Scientist: The target is a type II toxin-antitoxin system RelE family toxin from Shinella sp.

Target sequence: MKKVIYSKHVLKAFNQMPADDVRRIRSKFLQYASDPASMANNVKRLQGLEYYRLRVGDWRAIFREDGLIVDVIKVARRDTIYKGIPE

Starting binder: QSVEEIAKAALSNFSPKNQEKYYNQIMDLKEKKGSKSAFTSLFGDIISDALAQAADDDDDGDDDDDDKIEDIIMSLLLVFDMIYNNEEYYYYQ

Nothing here has been made or assayed, so every structure and binding effect is a prediction.

The first candidate changes the binder's L78→I. What happens?

Colleague: Predicted affinity is about the same, so the starting binder remains the template, our best design so far. L78, on binder helix 4, rests against the target's Y51. Isoleucine keeps that contact and adds the target's I62, suggesting that either branched hydrophobic side chain fits.

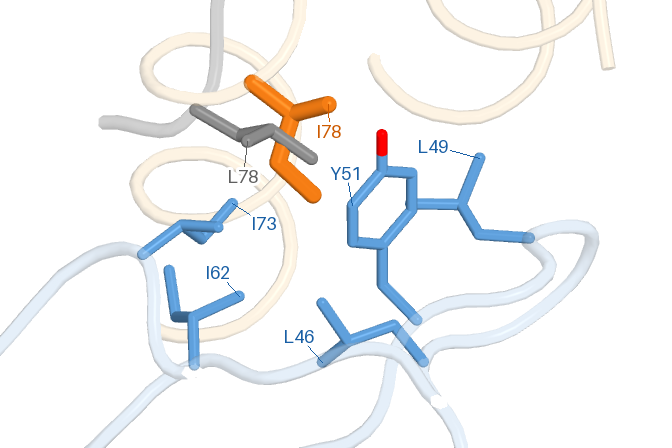
L78→I near target Y51 and I62, with the old side chain gray, the new one orange and target residues blue. Throughout, dashed lines are the polar contacts of just the one model drawn; the text goes by what most predictions agree on, which may be fewer bonds.

Scientist: What about N13→R + L78→M?

Colleague: That candidate is less likely to bind, by the model. The binder's loop residue N13 only grazes target Q47, while L78 lies against target Y51. The new complex is too uncertain to read contacts from, and neither change can be blamed alone.

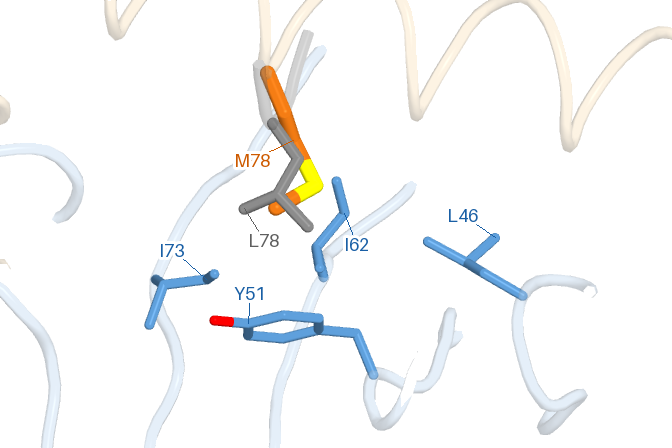
L78→M beside target L46, Y51, I62 and I73.

Scientist: And Q1→N + L78→F?

Colleague: Together they are expected to reduce affinity sharply, and no reliable arrangement emerges. In the template, Q1 touches target L49 and E50 and hydrogen-bonds to the E50 backbone. A shorter asparagine might fall short, or phenylalanine might crowd target Y51.

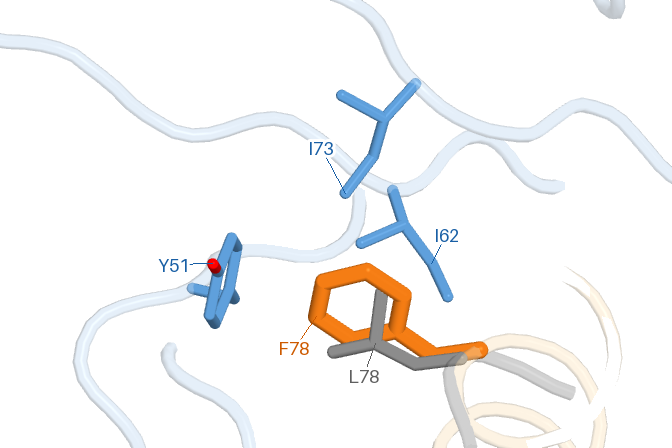
L78→F with target Y51, I62 and I73.

Scientist: How does I6→V + E88→D fare?

Colleague: It is expected to enhance affinity and becomes the template. On helix 1, valine keeps isoleucine's contact with target L49. On helix 5, E88 has no lasting partner, whereas D88 makes a backbone hydrogen bond with target R64. The binder's D81 also settles against target K74. The changes come together, so the credit can't be divided.

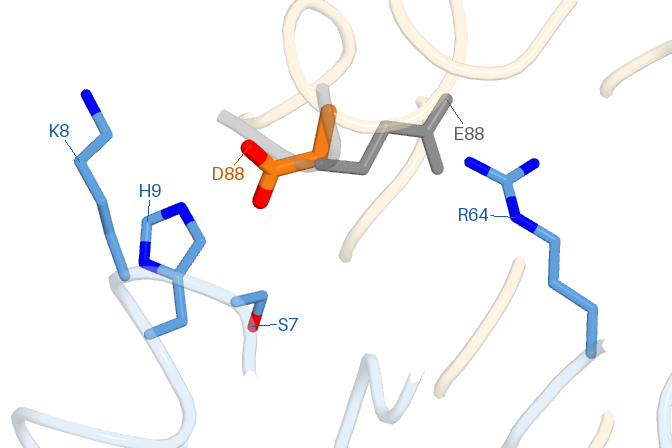
E88→D near target S7, K8, H9 and R64.

Scientist: Next is Q1→M + S12→A + D81→G.

Colleague: By the model, binding is less likely, with no dependable placement of the binder. In the template, Q1 hydrogen-bonds to the backbone of target G48 and E50, S12 brushes target Q47, and D81 forms a salt bridge with target K74. Methionine lacks glutamine's amide, and glycine removes the charge and may loosen helix 4, so several causes are plausible.

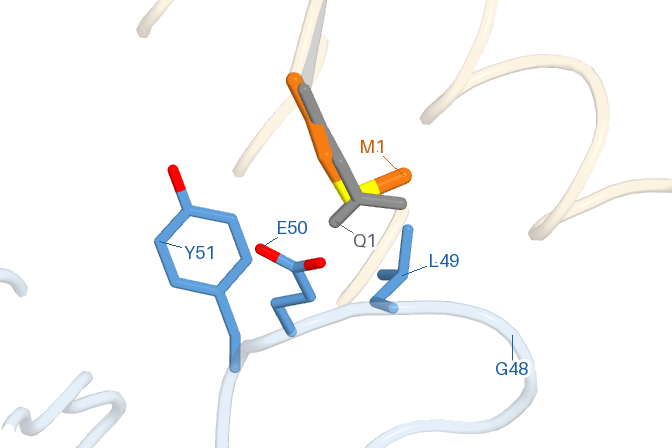
Q1→M beside target G48, L49, E50 and Y51.

Scientist: What does I47→Q + F80→N do?

Colleague: It leaves expected affinity essentially unchanged, and the template stays. On helix 3, I47 skims target I81 and G84, while glutamine hydrogen-bonds to the backbone of target Y82. On helix 4, F80 has no consistent contact, while asparagine meets target I85. New contacts don't always bring a predicted gain.

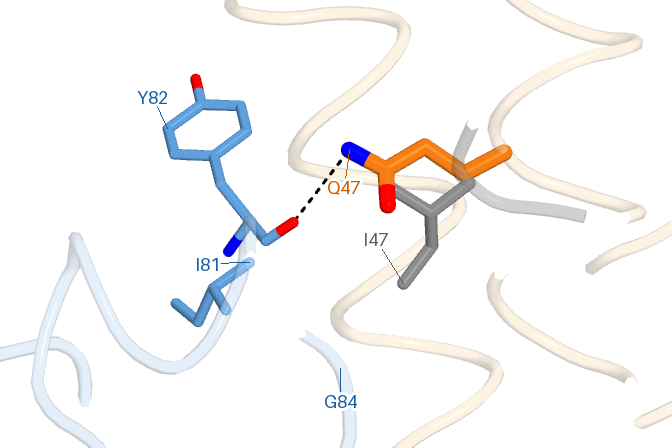
I47→Q near target I81, Y82 and G84.

Scientist: What about L78→A by itself?

Colleague: That is far less likely to bind, by the model. In this template, L78 nestles against target Y51 and I62. The alanine candidate can't be placed with confidence, but a lone methyl group would presumably leave that hydrophobic space unfilled.

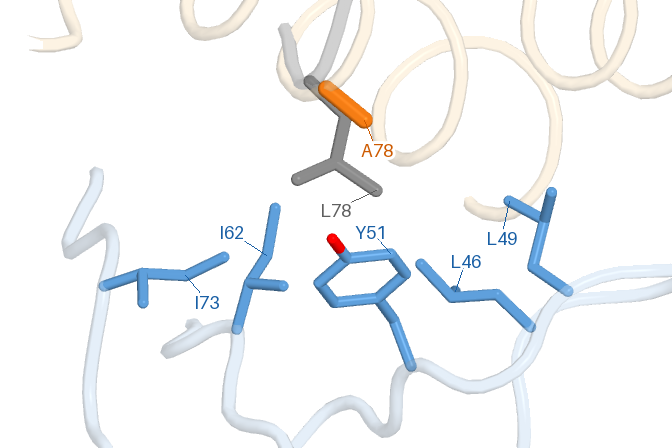
L78→A overlaid on the template's pose, with target L46, Y51 and I62.

Scientist: And E70→Q?

Colleague: The change is expected to reduce affinity. E70, on helix 4, forms salt bridges with target R55 and R60. Glutamine instead hydrogen-bonds to target R53 and Y82. The binder's D67 shifts from target R55 to R53, which binder D71 also engages. Glutamine is close to glutamate in size, so the charge seems to be what matters among these arginines.

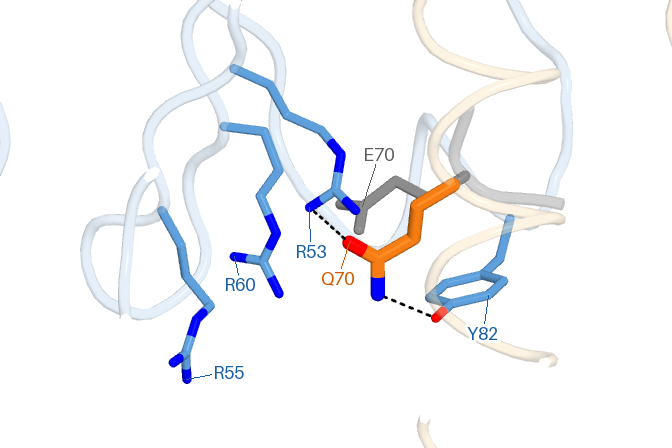
E70→Q among target R53, R55, R60 and Y82.

Scientist: How about M74→Q?

Colleague: A large drop in affinity is expected. The binder's M74, also on helix 4, sits among target L46, R53, R60 and I62. There is no trustworthy structure with glutamine, but its amide would probably be costly to bury against these hydrophobic residues and the arginines' carbon stems.

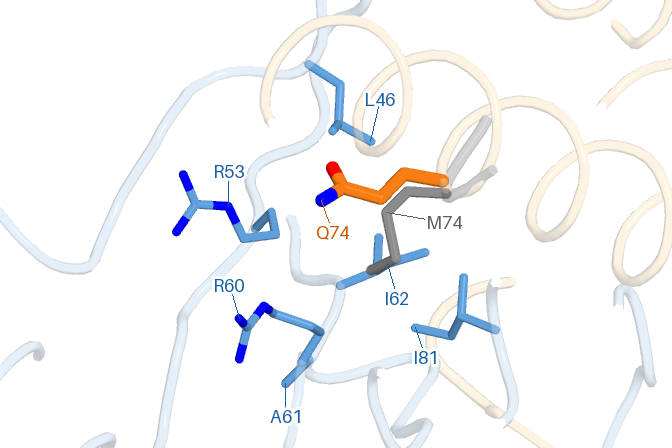
M74→Q overlaid on the template's pose, with target L46, R53, R60 and I62.

Scientist: What comes of F43→Y?

Colleague: The candidate is more likely to bind, by the model, and takes over as the template. F43, on helix 3, has no stable contact with the target. Tyrosine hydrogen-bonds to the backbone of target I81 and lies against G84 and I85, so the added hydroxyl appears to anchor the ring. Binder F39 also gains target I85 and binder L77 gains target K74, though binder N85 leaves target H9.

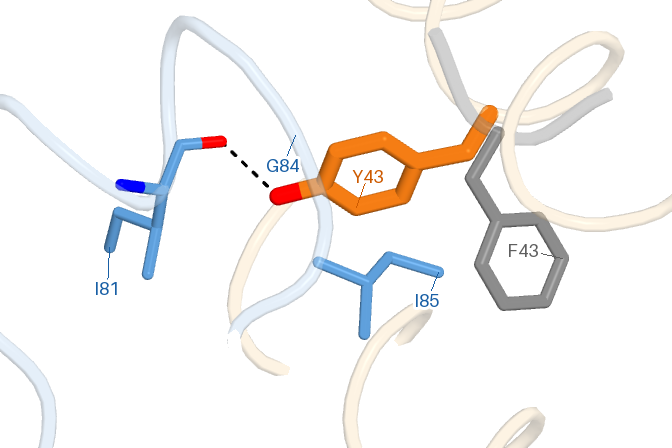
F43→Y beside target I81, G84 and I85.

Scientist: Now L78→N?

Colleague: It is expected to reduce affinity greatly, and the binding arrangement becomes uncertain. Asparagine resembles leucine in outline but is polar, which probably makes it a poor partner for target Y51 and I62, the residues leucine covers.

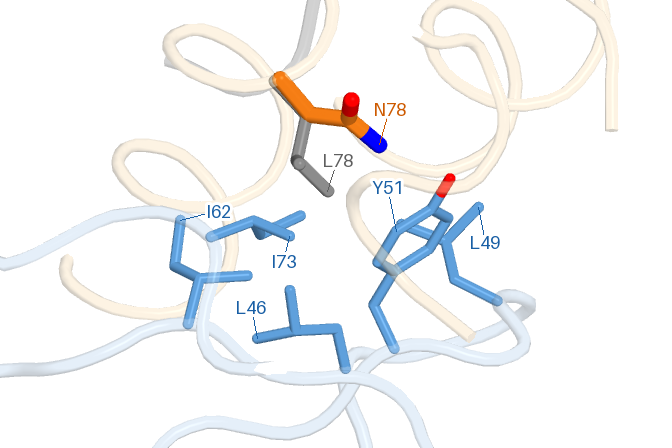
L78→N overlaid on the template's pose, with target L46, Y51 and I62.

Scientist: What about Y43→F + D71→V + L77→M?

Colleague: That combination is less likely to bind, by the model. Phenylalanine keeps target I85 but loses G84 and the hydrogen bond to I81. Valine trades D71's salt bridge with target K44 for nonpolar contact with target K44, L46 and Q47, while binder D67 picks up the lysine. Methionine keeps L77's contacts with target K74 and I81 but swaps I85 for P86. Undoing the tyrosine plausibly contributes, given its earlier effect alone, but the other changes aren't isolated.

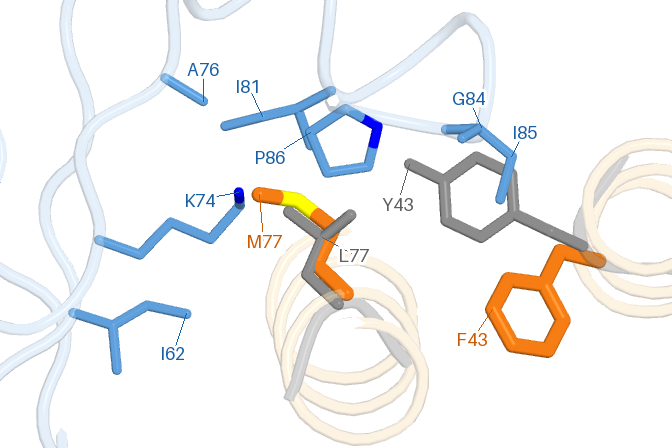
L77→M and Y43→F near target K74, I81, G84, I85 and P86.

Scientist: And E70→D + D88→F?

Colleague: Lower affinity is expected. E70 here forms salt bridges with target R53, R55 and R60, while the shorter aspartate pairs with target R60 and R78. D88 lightly touches target S7, H9 and R64; phenylalanine leans on H9, and binder Y89 loses target I73. Glutamate's reach may matter as well as its charge, though the change at 88 could also be responsible.

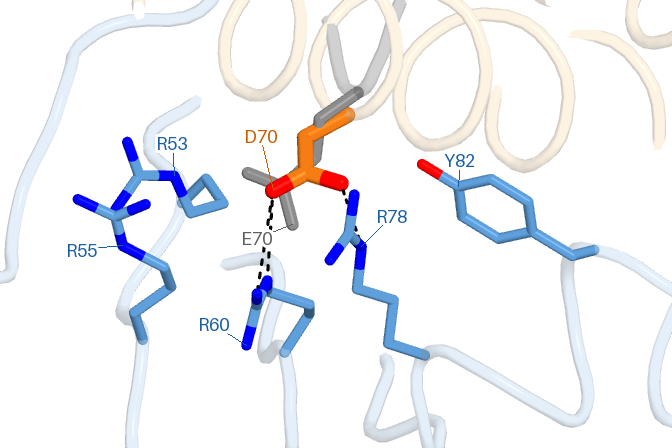
E70→D among target R53, R55, R60 and R78.

Scientist: How does L78→K do?

Colleague: By the model, it is much less likely to bind, and its position on the target is unresolved. Lysine would put a positive charge where leucine meets target Y51 and I62. Burying that charge, on a face already rich in arginine and lysine, is probably unfavorable.

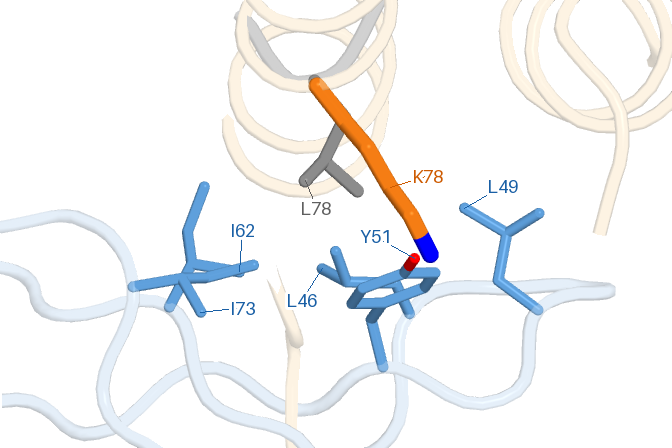
L78→K overlaid on the template's pose, with target L46, Y51 and I62.

Scientist: What about E5→I?

Colleague: The candidate is about as likely to bind, by the model, so the template is unchanged. Both side chains on helix 1 only skim target L49. Binder Q1 and A9 lose their contacts with target G48, at no apparent cost. Position 5 seems too peripheral for a hydrophobic residue to help.

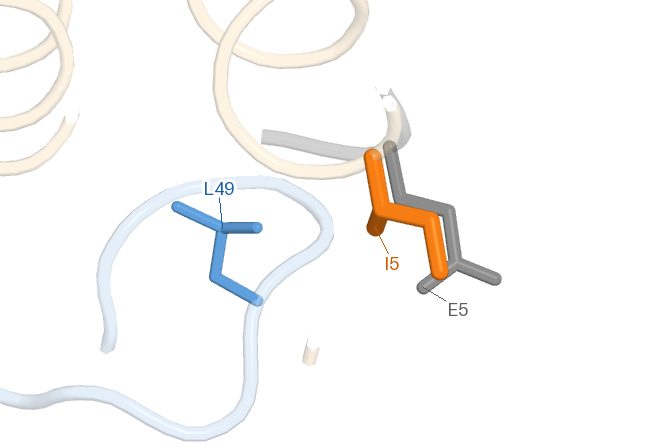
E5→I beside target L49.

Scientist: And M74→L?

Colleague: This is expected to enhance affinity, making it the new template. Methionine here contacts target L46, R60, I62 and I81. Leucine keeps L46 and I62 and meets R53 in place of the others. The contacts alone don't explain the gain, but leucine stays nonpolar, unlike glutamine, and its less flexible side chain may cost less to hold in place.

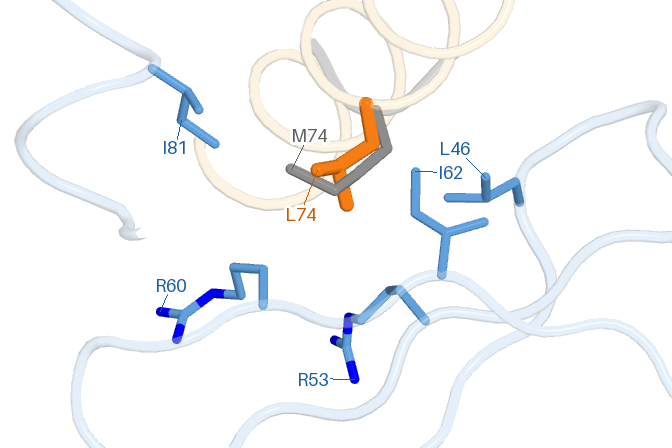
M74→L among target L46, R53, R60, I62 and I81.

Scientist: What happens with L74→W + S75→F?

Colleague: The pair is expected to reduce affinity substantially. Tryptophan gives up target L46, keeps R53 and I62, and spreads to target R60, K74, A76 and I81. Phenylalanine presses on target L46 and L49, which S75 hardly reaches. Meanwhile binder Q1 and A9 lose target G48, and binder N13 loses a hydrogen bond to target Q47. The added bulk may shift the binder away from that loop, though either ring could be the cause.

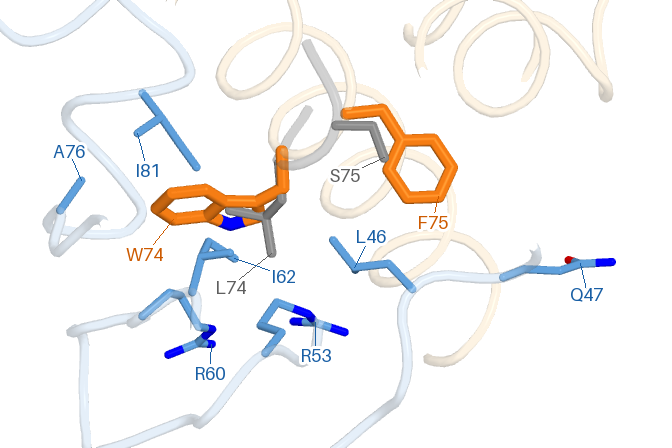
L74→W and S75→F with target L46, R53, R60, I62 and I81.

Scientist: Next is P16→K + G44→K + F80→Y.

Colleague: This candidate is more likely to bind, by the model, and all three changes enter the template. Position 16, on helix 2, makes no steady contact either way. On helix 3, the binder's new K44 just brushes target K83 and G84, where glycine had no regular partner. Y80 rests on target I85, as F80 does in the outgoing template. These contacts explain little. Replacing glycine might steady the helix, but no change is tested alone.

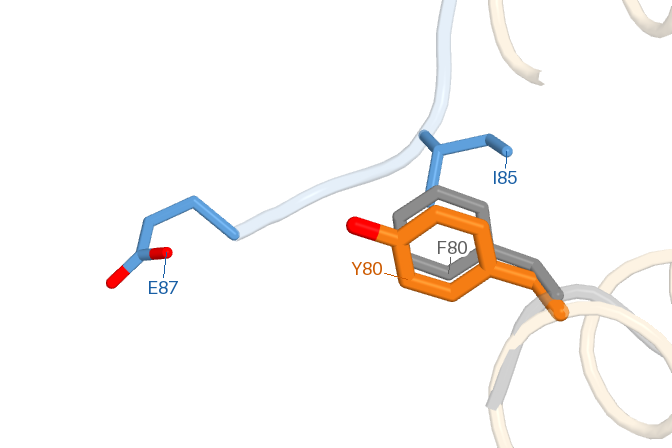
F80→Y near target I85 and E87.

Scientist: And L78→Q?

Colleague: Affinity is expected to fall steeply, so the template stays. Glutamine leaves target Y51 and I62 and touches L49 instead. Binder D88 loses its backbone hydrogen bond with target R64, and binder Y89 loses target I73, although binder D67 gains a salt bridge with target R53. As with asparagine and lysine, a polar group seems unable to stand in for leucine.

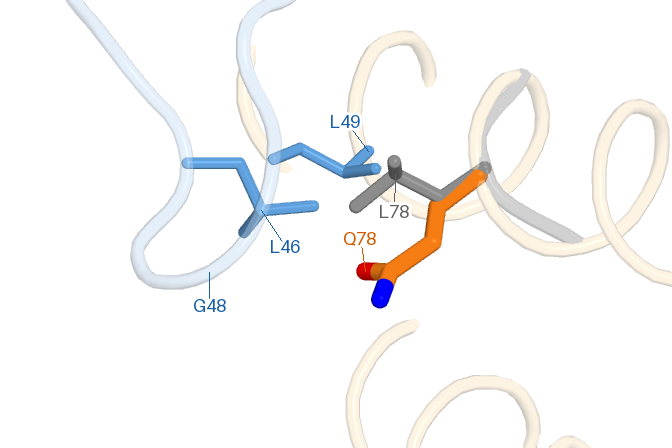
L78→Q with the template laid onto the candidate's pose, showing target L46, G48 and L49.

Scientist: Which design comes out best overall?

Colleague: The current template, which carries I6→V + P16→K + F43→Y + G44→K + M74→L + F80→Y + E88→D. By the model, it is far more likely to bind than the starting binder, and its interface is predicted with confidence.

Final binder: QSVEEVAKAALSNFSKKNQEKYYNQIMDLKEKKGSKSAFTSLYKDIISDALAQAADDDDDGDDDDDDKIEDIILSLLLVYDMIYNNEDYYYYQ

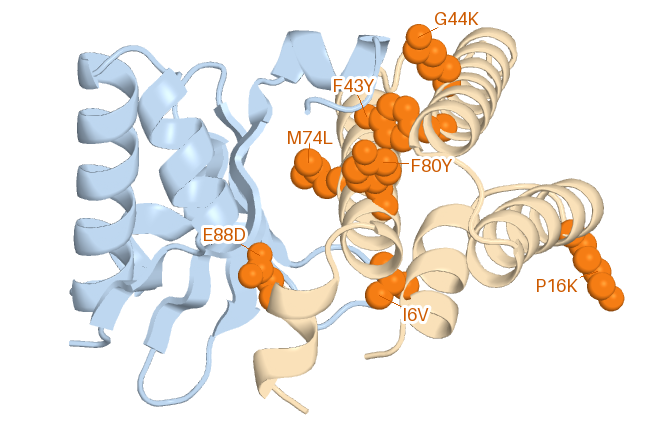
The final complex, with the target pale blue, the binder pale orange and side chains that differ from the start as orange spheres.

Scientist: So what does this target want from a binder?

Colleague: The predictions favor a helix with a snug hydrophobic center flanked by acidic residues. On binder helix 4, position 74 does best with leucine against target L46, R53 and I62, and position 78 takes leucine or isoleucine against target Y51 and I62. Binder I69, I73 and L77 extend that surface over target I81, Y82 and I85. Position 70 favors glutamate facing target R53, R55 and R60. Binder D67, D71 and D81 add salt bridges to target R55, K44 and K74, though none is changed alone.

Around this center, the predictions favor tyrosine at binder position 43, hydrogen-bonded to the backbone of target I81. Binder Q1, V6 and A9 line the target's loop from G48 to E50, while binder D88, Y89 and Y92 cover the patch around target R64 and I73.

They argue against alanine or a polar or positive side chain at 78, glutamine at 74, and removing the charge at 70. Large aromatic rings at 74, 75 and 78 also look risky, though they appear only in combined changes.